# Reading a nanobody's interface with an EthD domain, substitution by substitution

The target is an EthD domain-containing protein from Neoarthrinium moseri, possibly one domain of a longer chain. The site of interest combines helices and nearby loops with several strands.

Target sequence: MAATLCVAYPPGSDIDLDYYLEKHIPWSLELWEGDGSDGRKGSIIDWKVYTAAATSGDEDDNNGPSYELLFTCTWASREAMEAAQSAVTPKQHKEAWEDVANYSKKSPVVWIMEQKASS

Starting nanobody (VHH): QVQLVETGGGLVQAGGSLRLSCATSGFIFDKRLVGWYRQAPGKERELVASISSGGDTDYADSVKGRFTISRDNAKNTISLEMNSLKPDDTAVYYCNILLWFGATLGNWGQGTQVTVSS

Every structure here is computed, and every outcome is inferred from those models without any measurement. Numbering runs sequentially along each chain, with no antibody scheme. Substitutions are always in the nanobody, and each mutant is compared with the parent sequence, the best design so far. The first parent has no reliably modelled pose.

## Trp100 to Tyr, Phe101 to Asn

Tyrosine in place of Trp100, with asparagine in place of Phe101, underperforms in silico. Both make CDR3 more polar, but neither parent nor mutant docks convincingly, so contacts offer no explanation.

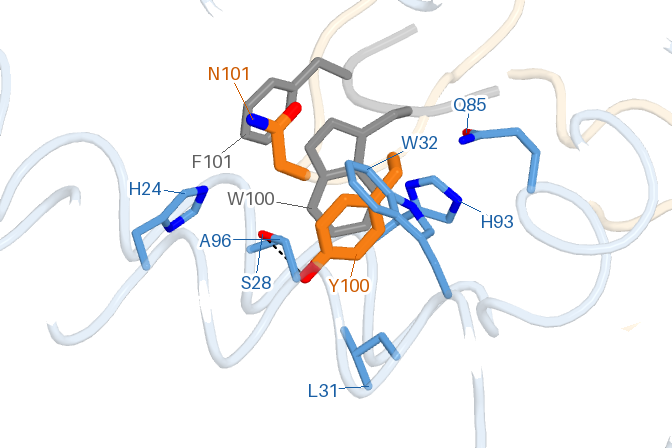
Tyr100 and Asn101 with target Trp32, His93 and Ala96; in close-ups, old side chains are gray, new ones orange and target residues blue. Dashes in these pictures mark polar contacts in a single prediction; only those that persist from model to model count as bonds in the text.

## Leu99 to Asp, Gly102 to Ser

Aspartate in place of Leu99 and serine in place of Gly102 are predicted to diminish binding. CDR3 gains a charge and loses a flexible glycine, and the pose stays uncertain.

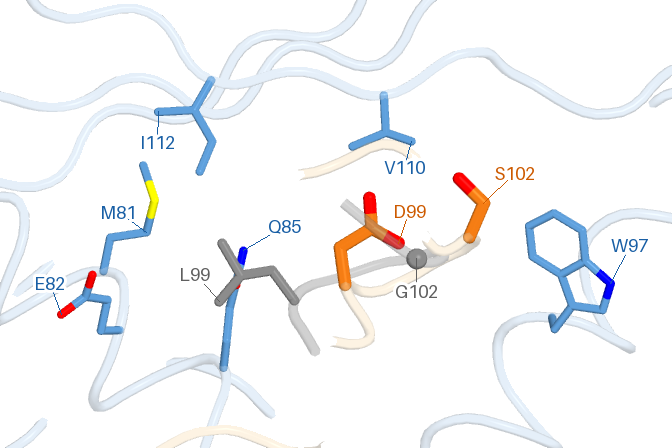
Asp99 and Ser102 with target Gln85, Trp97 and Val110.

## Trp100 to Phe, Ala103 to Leu

Phenylalanine in place of Trp100, plus leucine in place of Ala103, underperforms in silico. This CDR3 pair remains hydrophobic, yet yields no dependable pose.

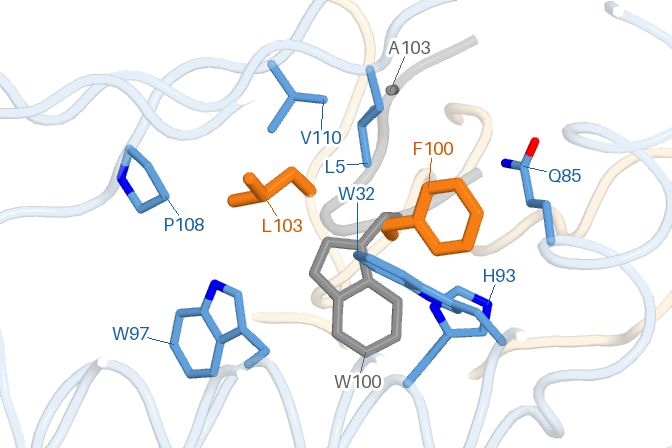
Phe100 and Leu103 with target Trp32, His93 and Val110.

## Gly54 to Arg

Arginine in place of Gly54 leaves predicted binding about level. The long cationic side chain in CDR2 does not settle the docking, and the parent stays.

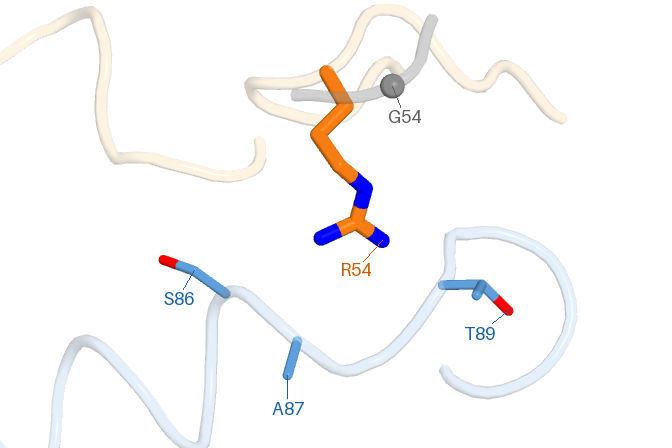
Arg54 with target Ser86, Ala87 and Thr89.

## Ser52 to Trp, Trp100 to Ile

With tryptophan in place of Ser52 and isoleucine in place of Trp100, the mutant underperforms in silico. CDR2 gains bulk while CDR3 loses it, with no trustworthy contacts to interpret.

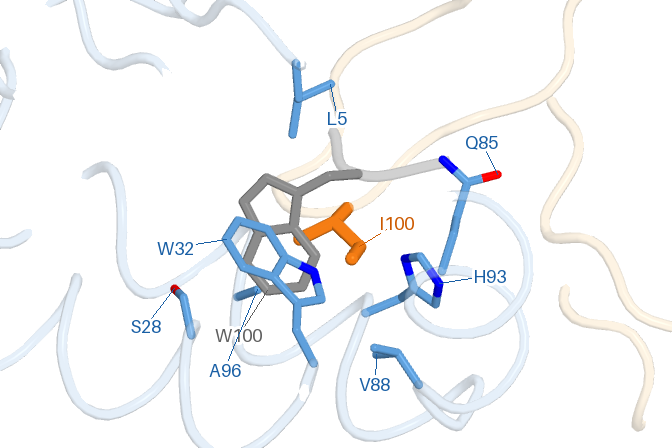
Ile100 with target Leu5, Trp32 and His93.

## Asp58 to Tyr

Tyrosine in place of Asp58 makes little computed difference. Trading this CDR2 acid for an aromatic ring leaves the pose unresolved.

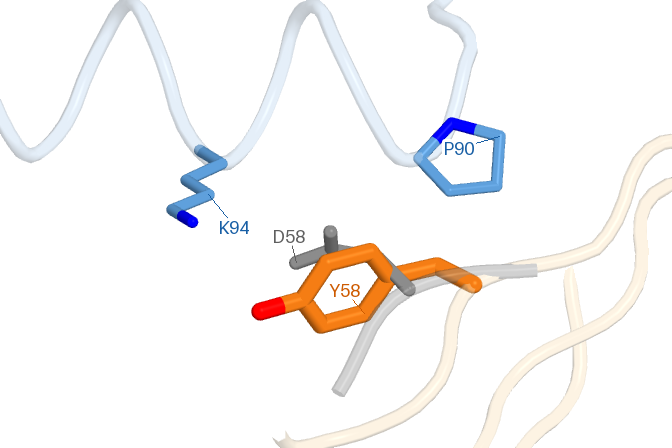
Tyr58 with target Pro90 and Lys94.

## Phe27 to Trp, Asp58 to Pro

Tryptophan in place of Phe27 and proline in place of Asp58 are predicted to diminish binding. One enlarges a CDR1 ring and the other constrains the CDR2 backbone; without a firm pose, the cause is unclear.

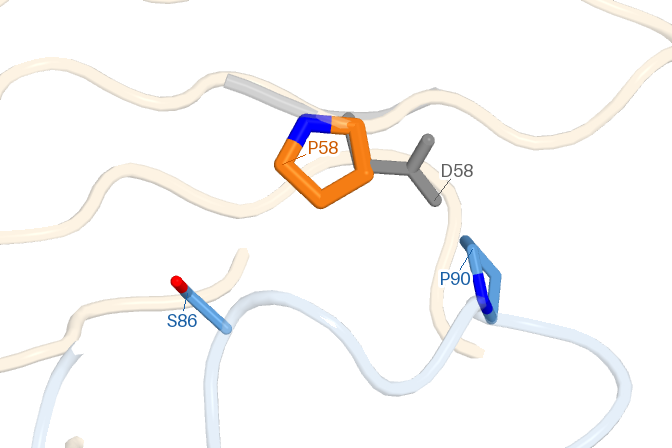
Pro58 with target Ser86 and Pro90, the old binder overlaid on the new pose.

## Asp58 to Asn, Trp100 to Phe

Asparagine in place of Asp58, alongside phenylalanine in place of Trp100, underperforms in silico. Removing a charge and shrinking a ring produces no credible docking.

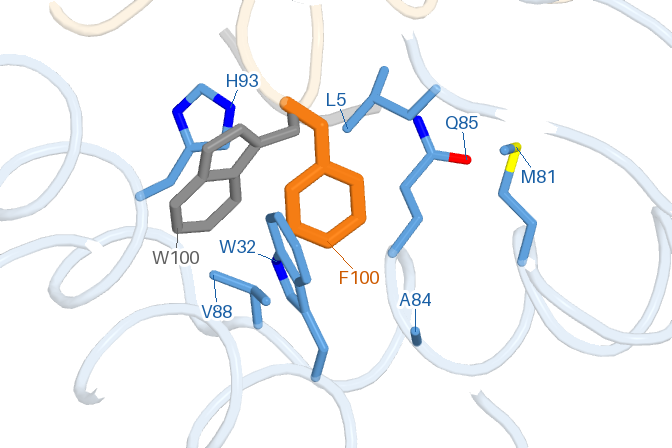
Phe100 with target Trp32, Val88 and His93.

## Leu99 to Pro, Phe101 to Tyr

Proline in place of Leu99 and tyrosine in place of Phe101 roughly match the parent in silico. CDR3 contacts do emerge: Pro99 makes a backbone hydrogen bond to target His93, while Tyr101 lies against target Val7, His24, Ala96, Val100 and Pro108 and hydrogen bonds to Ser28. These bring no clear predicted gain, so the pair is dropped.

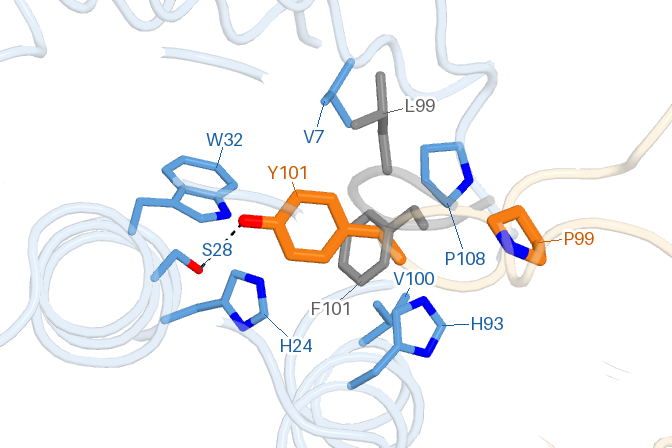
Pro99 and Tyr101 with target His24, Ser28, His93 and Val100.

## Asp56 to Asn, Phe101 to Trp

Asparagine in place of Asp56, with tryptophan in place of Phe101, is predicted to diminish binding. CDR2 loses an acid and CDR3 gains a larger ring, but the uncertain pose cannot show which matters.

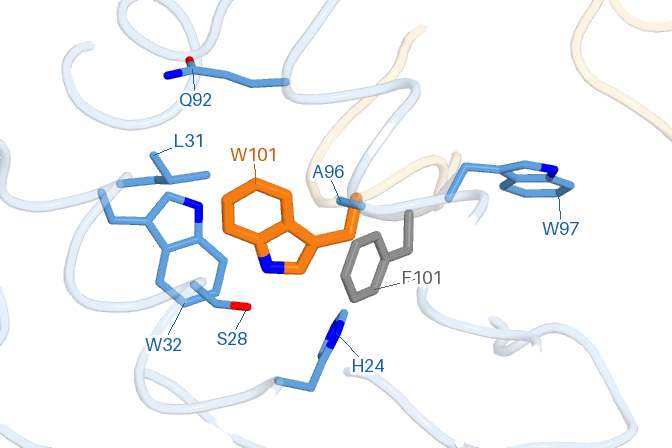
Trp101 with target Trp32, Ala96 and Trp97, the old binder overlaid on the new pose.

## Thr104 to Gly, Leu105 to Val

Glycine in place of Thr104 and valine in place of Leu105 leave predicted binding essentially unchanged. Gly104 grazes target Val110 and Val105 makes no consistent contact, suggesting this end of CDR3 is peripheral.

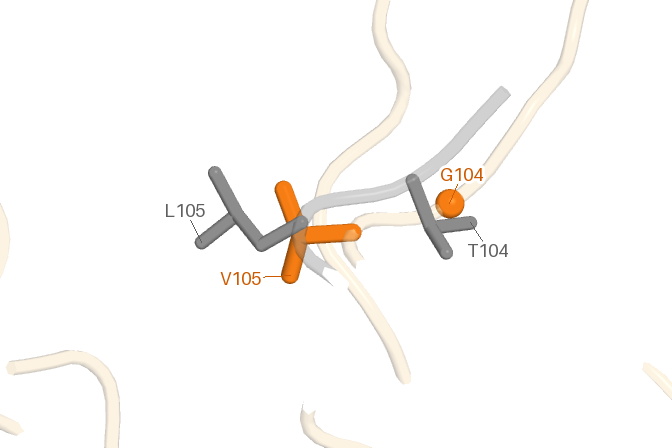
Gly104 and Val105, the old binder overlaid on the new pose, with no target residue near enough to draw.

## Asp58 to Phe, Ile97 to Phe

Phenylalanine in place of both Asp58 and Ile97 underperforms in silico. The added rings, in CDR2 and at the base of CDR3, give no reliable pose to explain why.

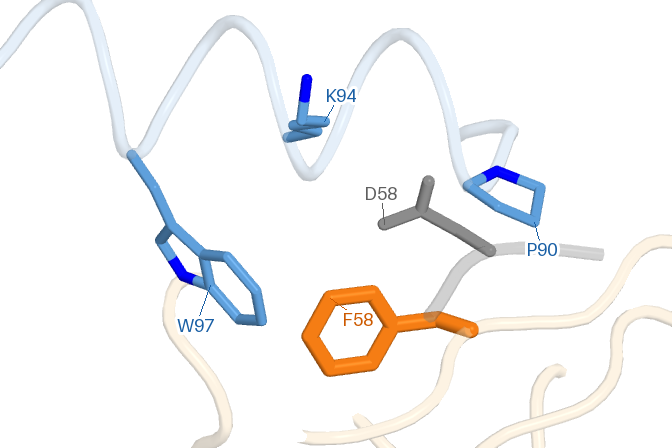
Phe58 with target Pro90, Lys94 and Trp97.

## Leu33 to Ser

Serine in place of Leu33 is about neutral in silico. The small CDR1 side chain only brushes target Ser86 and Val88, and is not kept.

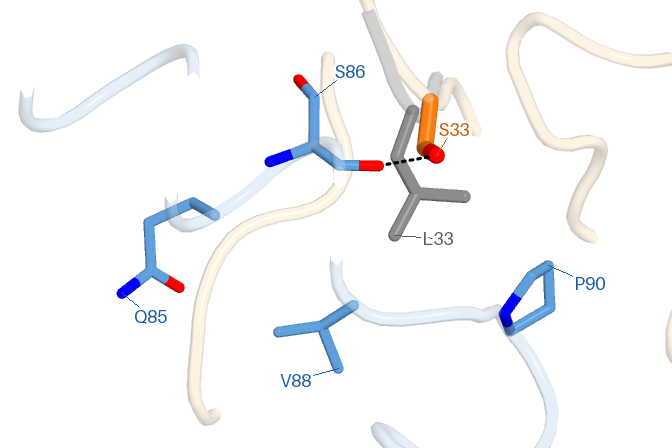
Ser33 with target Ser86, Val88 and Pro90.

## Trp100 to Val

Valine in place of Trp100 is predicted to diminish binding. Docking remains uncertain, but this substitution stands alone, so the loss belongs to position 100. The large indole may supply packing that smaller side chains cannot.

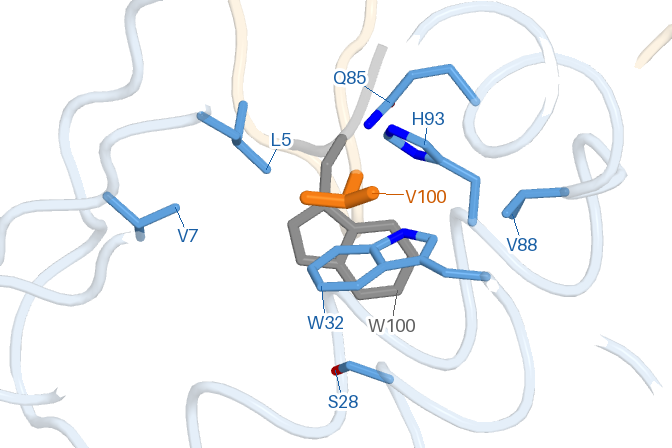
Val100 with target Leu5, Trp32 and His93.

## Thr57 to Val

Valine in place of Thr57 performs much like the parent in silico. Swapping a hydroxyl for a methyl in CDR2 gives only a glancing contact with target Pro90.

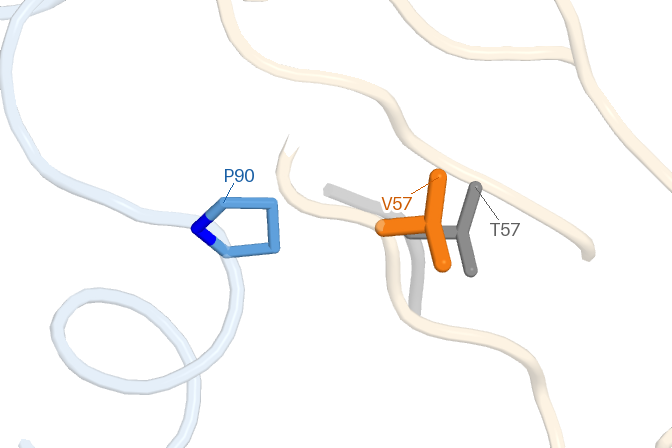
Val57 with target Pro90.

## Phe27 to His, Trp100 to Ile

Histidine in place of Phe27, with isoleucine in place of Trp100, underperforms in silico, again without a dependable pose. Every mutant lacking Trp100 has fallen behind, although the CDR1 substitution could also contribute here.

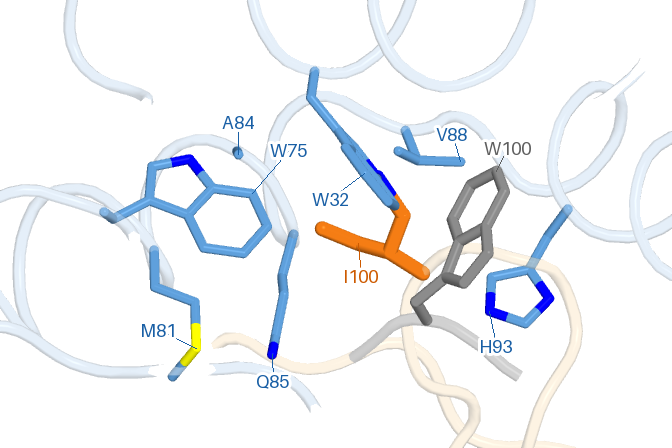
Ile100 with target Trp32, Val88 and His93.

## Phe101 to Leu

Leucine in place of Phe101 is predicted to boost binding by a large margin. Where the parent has no settled pose, this CDR3 leucine nestles against target Ala96, Trp97 and Val100. A branched aliphatic side chain plausibly fits this nonpolar patch better than a flat ring. That agrees with tyrosine, tryptophan and polar asparagine bringing no gain here, though each came with a second substitution. This mutant becomes the parent sequence.

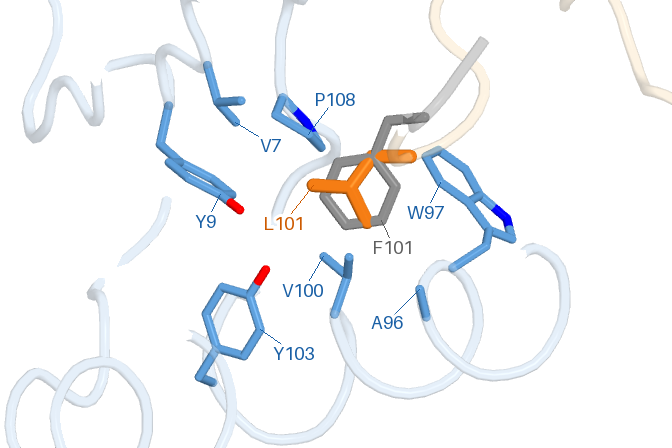
Leu101 with target Ala96, Trp97 and Val100.

## Gly54 to Arg, Asp58 to Trp

On the Leu101 parent, arginine in place of Gly54 and tryptophan in place of Asp58 outperform in silico. Gly54 has no stable contact, whereas Arg54 hydrogen bonds to the backbone of target Ser86. Asp58 touches only target Pro90, while Trp58 also covers Lys91 and Lys94, whose long hydrocarbon stems suit an indole.

The wider interface shifts too. Nanobody Leu47 now meets target Trp97, and Trp100 and the Leu101 backbone engage target His93. Nanobody Arg32 and Leu99 lose their packing against target Glu82 and Gln85, respectively, and nanobody Asp61 loses its salt bridge to target Lys94.

Neither substitution can take sole credit. Arg54 and Tyr58 were each neutral on the original parent, so such CDR2 changes may help only once CDR3 is anchored. Both substitutions carry forward.

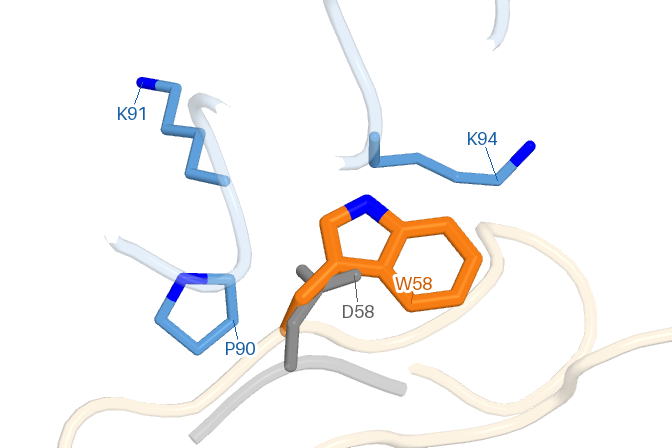
Trp58 with target Pro90, Lys91 and Lys94.

## Ser52 to Asn, Arg54 to Leu

Asparagine in place of Ser52, with leucine in place of Arg54, is predicted to boost binding. Asn52 rests on target Pro90 just as serine does, and Leu54 gives up the hydrogen bond to target Ser86, keeping only a faint contact. The contacts do not explain the gain, but they suggest that bond is dispensable. Both substitutions are kept.

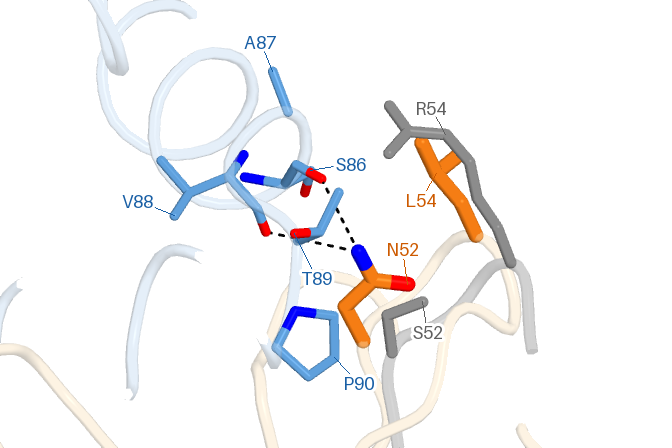
Asn52 and Leu54 with target Ser86 and Pro90.

## What this target wants from a binder

The best design carries Asn52, Leu54, Trp58 and Leu101. It far outperforms the start in silico and has a confidently modelled interface.

Final nanobody: QVQLVETGGGLVQAGGSLRLSCATSGFIFDKRLVGWYRQAPGKERELVASINSLGDTWYADSVKGRFTISRDNAKNTISLEMNSLKPDDTAVYYCNILLWLGATLGNWGQGTQVTVSS

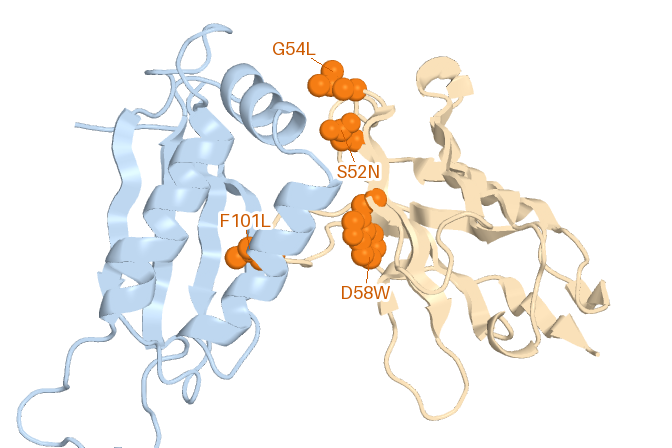
The final complex, target pale blue and binder pale orange, with side chains that differ from the start as orange spheres.

The predictions favor a hydrophobic CDR3 with a large aromatic residue beside a branched aliphatic one. Nanobody Trp100 packs against target Leu5, Trp32, Val88, His93 and Ala96. Nanobody Leu101 contacts target Ala96, Trp97, Val100 and Pro108, and makes backbone hydrogen bonds to His93 and Trp97. Around this pair, nanobody Leu98 touches target His93, and Leu99 and Ala103 cover target Val110.

A second patch centres on target Pro90, surrounded by nanobody Leu33, Asn52, Asp56 and Trp58. The models favor a broad ring at position 58, reaching target Lys91 and Lys94, though its benefit appears only in combination. Framework Leu47 adds packing on target Trp97, and nanobody Lys31 makes a backbone hydrogen bond to target Ser86.

The predictions argue against shrinking Trp100, keeping an aromatic at position 101, or valuing a hydrogen bond for its own sake. Nanobody Arg32 also sits near the like-charged target Arg78, a possible liability that no mutant tests.